An aspartate on a helix, side by side with another and flanked by hydrophobic residues, marks this site on a PaaI family thioesterase from Nonomuraea. The binder was a nanobody, numbered here sequentially along its chain. All structures and outcomes below came from computation, so experiments might tell a different story.

Target sequence: MDPDQGTIEVAFEASDRFTNPVGVIQGGFLAAMLDDTLGPALVATLPAGQFAPTLDLHVQFLRPARPGRLVGRGRVVRRGRQVCFMSGELLGPDGEPVAVATATAHIQSIGP

Starting nanobody: QVKLQESGGGLVQPGGSLRLSCASSVPISSFDYMGWYRQAPGKQRELVAGIRSSGIIMYADSVKGRFTISRDDAKNTVFLQMNSLTTEDTAVYYCNAQDRGSGSLNPYWGQGTQVTVSS

A model of the two together, with the target as the first chain:
């Protein structure tokens, strides 16, 4: 992970508990993995005392994903004063993209 | 009030192991996500590992294969087992929890525990 560049690479271990009846990982879990990739990439670029809840997450599912090791890659595309734009991809166990995403987040201060 | 308290940090030699704990004042089943970040002097805070209530677990690439995150709902505690430590793992380690959804409307942070890897 390179927090100074707003990029991240994370690994997920996905068991068959996340699969649908035909044995592929359900899209909702893939979306969650992408969200878990993009959020920390942004957190690393923010000053202490700030966080950025996600306003939207748009996911395109490219191919079926099977259980095993998946890799999320994400980056902050643009960070403004109040809004951040991010993009990412999720690679399946064979190293091929299974999903891609874009996201927008709203920068806020941590309160009481 | 939600309070997170880390423990288990300390001084360890390269190649050694430590187990960090994060105890929560509320049931950890109430969080969608718990995880660990770390911050070395002069660096920004970075993700180390995370676990969702759904069972999804993630690791930063730099710690993959060496660190293991786990949770014990009965003890309201999340653990980070750190093996094969190097001096580059020296940092303050922070427990993080988020309730309800991605990005969290209200993130919670512990005070941090120092891990120092040196010979």
């Amino acid at each position: 992970m390179d927090p100074d560049q707003g990029t991240i690479e994370v690994a997920f271990e996905a068991s068959d508990r996340f699969t649908n009846p035909v044995g592929v990982i359900q899209g909702g879990f893939l979306a969650a993995m992408l969200d878990d990739t993009l959020g920390p990439a942004l957190v690393a670029t923010l000053p202490a005392g700030q966080f950025a809840p996600t306003l939207d997450l748009h996911v395109q599912f490219l191919r079926p994903a099977r259980p095993g090791r998946l890799v999320g890659r994400g980056r902050v595309v643009r960070r403004g004063r109040q809004v951040c734009f991010m993009s990412g991809e999720l690679l399946g166990p064979d190293g091929e993209p299974v999903a891609v995403a874009t996201a927008t987040a709203h920068i806020q201060s941590i309160g009481p | 009030q939600v309070k997170l308290q880390e423990s288990g940090g300390g001084l360890v030699q390269p190649g050694g192991s430590l187990r960090l704990s994060c105890a929560s004042s509320v049931p950890i089943s109430s969080f969608d996500y718990m995880g660990w970040y770390r911050q070395a002097p002069g660096k920004q805070r970075e993700l180390v590992a995370g676990i969702r209530s759904s069972g999804i677990i993630m690791y930063a690439d730099s710690v993959k294969g060496r660190f293991t995150i786990s949770r014990d709902d009965a003890k309201n505690t999340v653990f980070l087992q750190m093996n094969s430590l190097t001096t580059e793992d020296t940092a303050v380690y922070y427990c993080n929890a988020q309730d309800r959804g991605s990005g969290s409307l209200n993130p919670y942070w512990g005070q941090g525990t120092q891990v120092t890897v040196s010979s």

At the start, the nanobody's R52 in CDR2 formed salt bridges with those aspartates, target D35 and D36. Binder I56 lay against target F12, F18, F29 and M33, while the backbones of binder Y59 and D61 hydrogen-bonded to target strand residues A11 and E9. Framework residues Y37 and L47 covered target P40, and P107 in CDR3 met target F51 and I110. Each mutant was compared with the incumbent, the best design up to that point.

The first mutation, Y59->W in CDR2, was predicted to impair binding. Tryptophan kept the backbone hydrogen bond to target A11 and added side-chain contact with A11, F12 and E13. However, binder R52 lost its salt bridge to target D35, and binder D61 lost its hold on target E9. The larger ring may have gained local packing by shifting its neighbours.

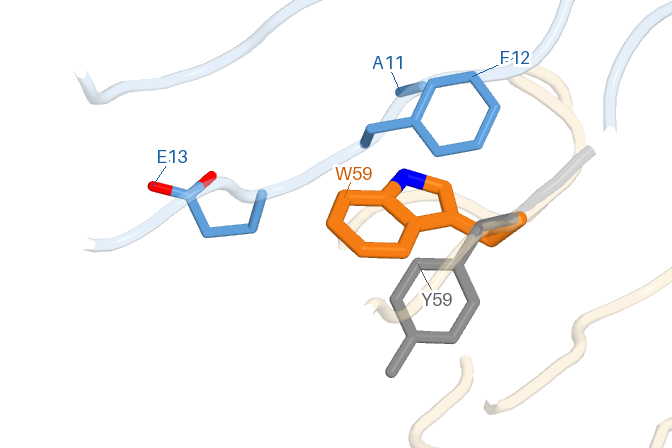
Y59->W beside target A11, F12 and E13, with the old side chain gray, the new one orange and target residues blue. Dashes in these pictures mark polar contacts in a single prediction; the text goes by what most predictions agree on, which may be fewer bonds.

With G55->P, also in CDR2, the modelled interaction got weaker. Glycine had grazed target F18, and proline grazed R17 as well, but the adjacent binder I56 lost target M33. Proline restricts the backbone, which may have distorted this turn.

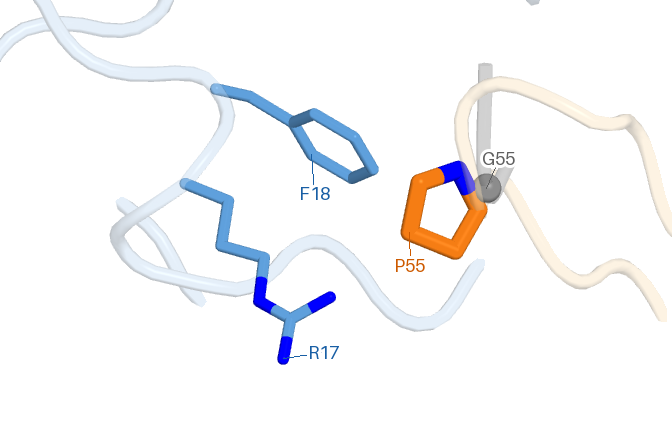
G55->P near target R17 and F18.

The CDR3 mutant S104->V was predicted to bind far more weakly. Serine had only brushed target P53, yet with valine the complex could not be placed reliably. So slight a contact does not explain the loss; perhaps the branched side chain disturbed the loop's shape.

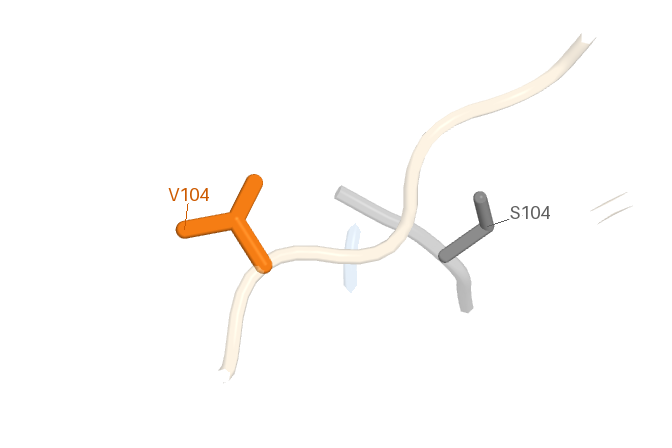
S104->V laid onto the earlier pose, with no target residue close enough to draw.

Y59->D weakened the modelled interaction. The backbone bond to target A11 survived, but binder D61 lost its salt bridge to target R69. An extra negative charge so near D61 and the target's acidic strand may have unsettled that pairing.

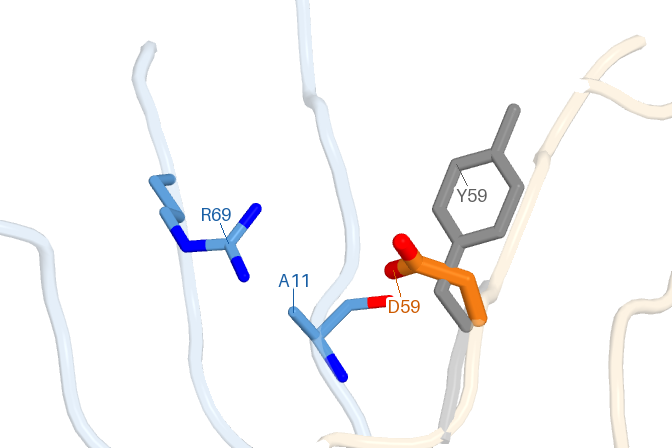
Y59->D with target A11 and R69.

Y59->F, which removed only a hydroxyl, was also predicted to impair binding. The bond to target A11 remained and binder L47 reached target V10, but binder R52 again lost its bridge to target D35, an indirect effect with no obvious cause.

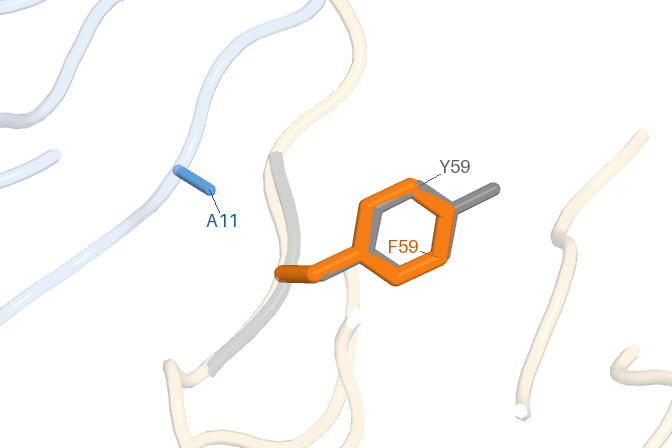
Y59->F beside target A11.

P107->I in CDR3 was predicted to impair binding severely. Proline had rested against target F51 and I110, whereas the mutant had no dependable bound arrangement. Since isoleucine is also hydrophobic, proline's shape or rigidity was probably what mattered.

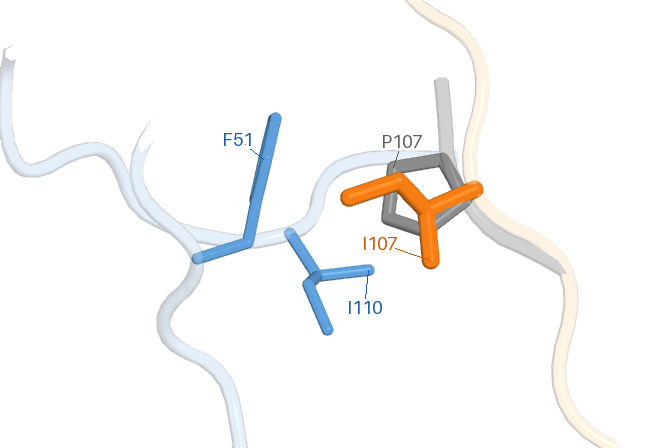
P107->I laid onto the earlier pose, with target F51 and I110.

After R52->T, the modelled interaction became much weaker. Arginine had lain along target A32 and D36 while pairing with both aspartates. Short, neutral threonine could supply neither that reach nor that charge, which plausibly explains why no convincing complex emerged.

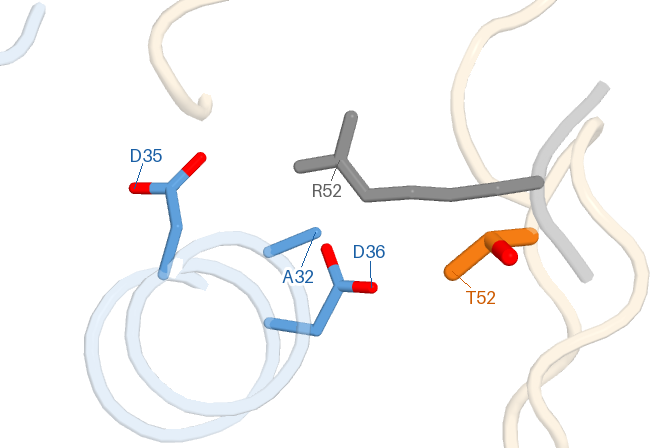
R52->T with target A32, D35 and D36.

S104->K left predicted binding essentially unchanged. Lysine gave up the faint touch on target P53 and found no lasting partner. Elsewhere, binder Q44 gained a hydrogen bond to the backbone of target A44, and binder I56 lost target F29. Tolerance of lysine suggested that valine's trouble had been its branching or hydrophobicity rather than its size.

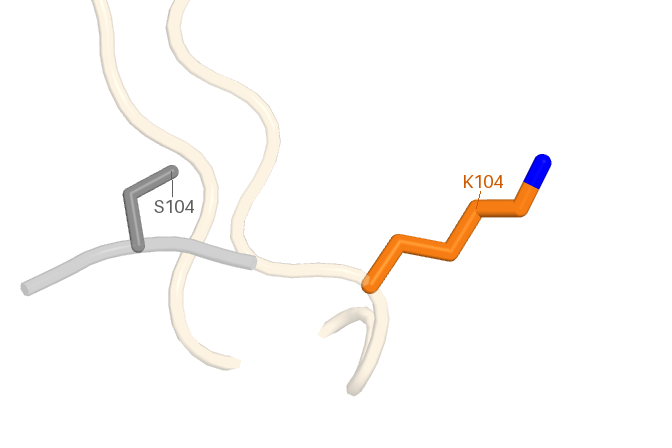
S104->K with the old binder laid onto the new pose and no target residue close enough to draw.

Next door in CDR3, the L105->Y mutant was predicted to bind more weakly. Leucine had skimmed target F51, and tyrosine settled against both F51 and P53. Meanwhile binder Q44 lost target A44 and binder I56 lost target F29, so the local gain seemed to come at a cost elsewhere.

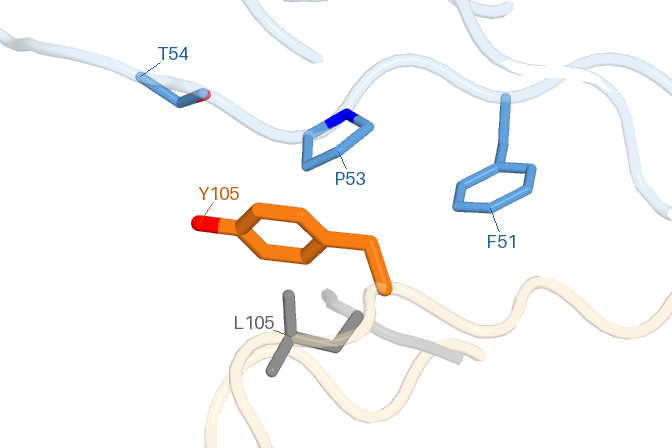
L105->Y with target F51, P53 and T54.

M58->L in CDR2 made the modelled interaction weaker. Leucine kept methionine's contacts with target F12 and D36 and added V10, while the backbone of binder G55 gained a hydrogen bond to target R17. These gains did not account for the result, though a branched side chain may have fitted the space less well.

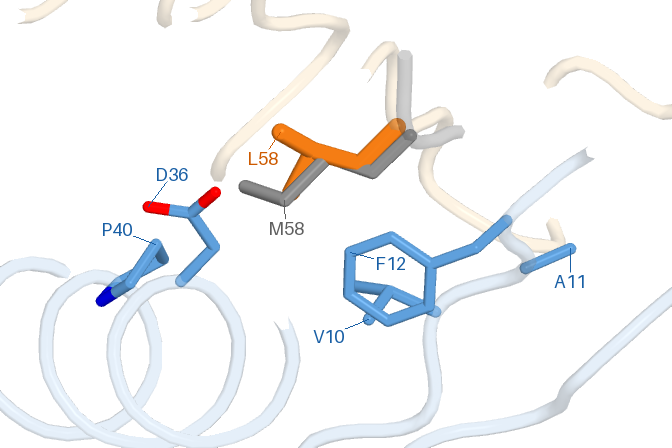
M58->L among target V10, A11, F12, D36 and P40.

Q98->E in CDR3 was predicted to improve binding, and the mutant became the incumbent. Neither glutamine nor glutamate made persistent contact with the target, but binder N106 now lay against target F51. Any benefit was presumably indirect, perhaps through the conformation of the loop.

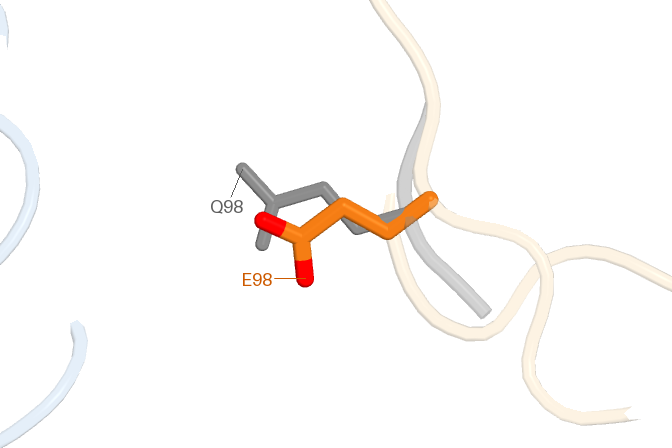
Q98->E, with no target residue close enough to draw.

On that background, M58->F strengthened the modelled interaction and was carried forward. Phenylalanine retained target F12 and D36 and reached V10, as did binder L47, although binder E46 lost target M1 and binder N106 lost target F51. Leucine at 58 had reached V10 too, so that contact alone was an insufficient explanation. A flat aromatic ring probably fitted better beside F12.

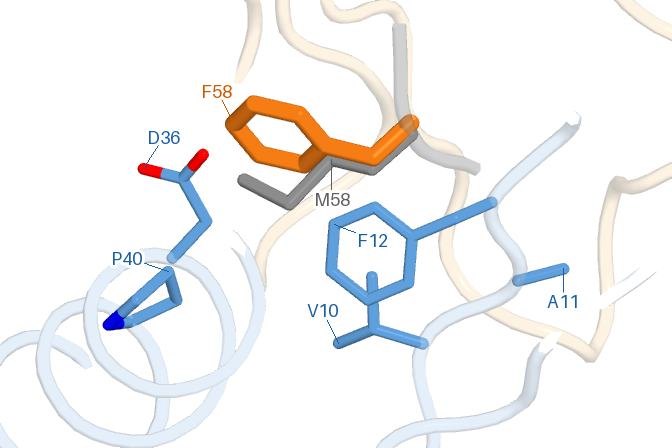
M58->F among target V10, A11, F12, D36 and P40.

L105->Y, tried on the new incumbent, made no appreciable difference to predicted binding. Leucine by now rested on target P53, and tyrosine added F51 without the earlier losses elsewhere. The extra contact brought no evident benefit, and leucine stayed.

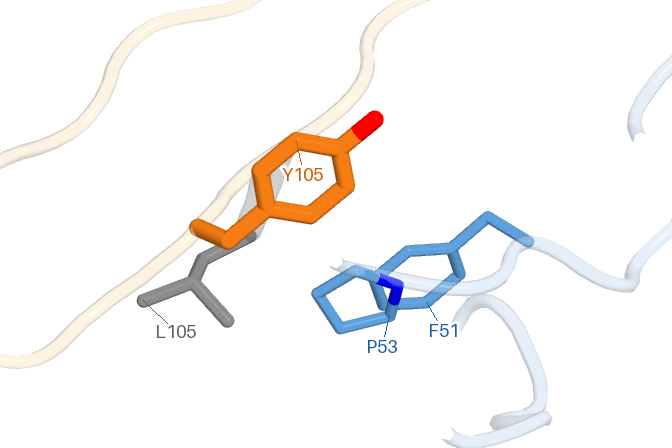
L105->Y with target F51 and P53.

Repeating Y59->F likewise left the modelled interaction about as strong as before. The backbone bond to target A11 persisted, and this time binder R52 kept its salt bridges. Tyrosine stayed, but the two repeats showed that a mutation's effect could depend on its background.

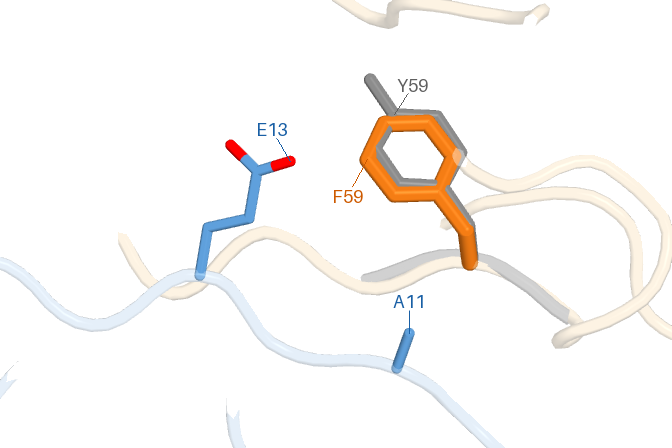
Y59->F with target A11 and E13.

The CDR1 mutant Y33->R was predicted to bind more tightly and took over as the incumbent. Tyrosine had made no sustained contact, whereas arginine formed salt bridges with target D35 and D36 alongside binder R52. The adjacent carboxylates apparently had room for another long, positively charged partner.

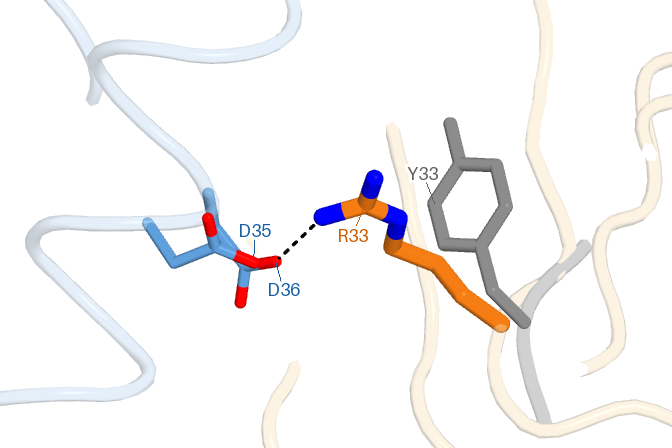
Y33->R with target D35 and D36.

R52->M was then predicted to impair binding sharply. Methionine nestled against target F12, A32, M33 and D36 but could form no salt bridges. Binder S54 gained target F29, and binder Q44 hydrogen-bonded to the backbone of target A44, yet neither these contacts nor the presence of R33 made up the loss. Together with the threonine mutant, this pointed to a need for positive charge at 52.

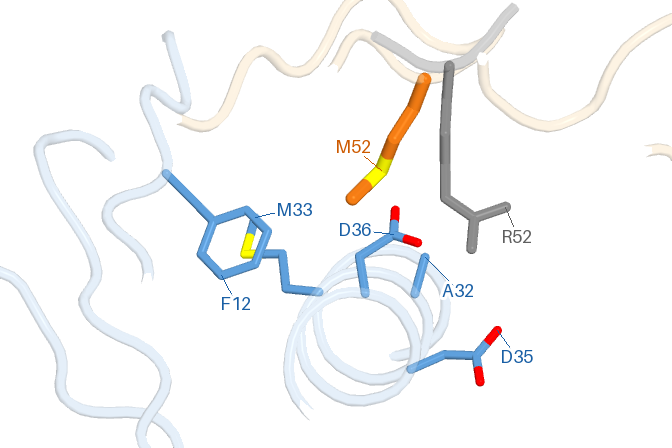
R52->M among target F12, A32, M33, D35 and D36.

With L105->T, predicted binding held about steady, and the incumbent remained. Threonine gave up leucine's contact with target P53 and only skimmed F51, suggesting that this position contributed little.

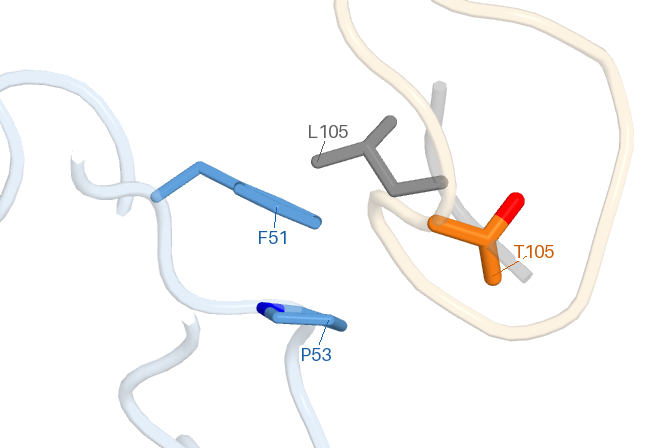
L105->T with target F51 and P53.

The best design overall combined Q98->E, M58->F and Y33->R. It had a confidently modelled interface and was predicted to bind far more tightly than the starting nanobody.

Final nanobody: QVKLQESGGGLVQPGGSLRLSCASSVPISSFDRMGWYRQAPGKQRELVAGIRSSGIIFYADSVKGRFTISRDDAKNTVFLQMNSLTTEDTAVYYCNAEDRGSGSLNPYWGQGTQVTVSS

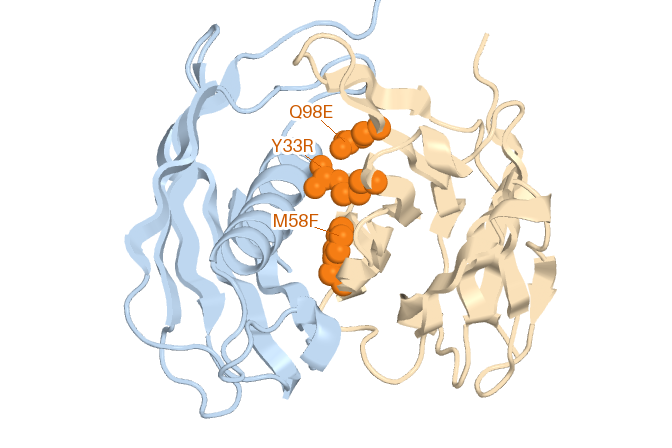
The final complex, with the target pale blue, the binder pale orange and side chains that differ from the start as orange spheres.

For this target, the predictions favored arginines at binder positions 33 and 52 facing target D35 and D36, surrounded by hydrophobic contacts. These included phenylalanine at 58 beside target V10 and F12, and proline at 107 against target F51 and I110. Binder I56, Y37 and L47 supplied further packing, though substitutes were never tested. Backbone bonds from binder 59 and 61 held the target's strand, with tyrosine the safest choice at 59, and glutamate was preferred at 98 despite making no steady contact itself.

The predictions argued against neutral residues at 52, proline at 55, leucine at 58, tryptophan or aspartate at 59, valine at 104 and isoleucine at 107. They gave no reward for extra bulk at 105, and they disfavored added packing that came at the expense of the salt bridges to the target's aspartates.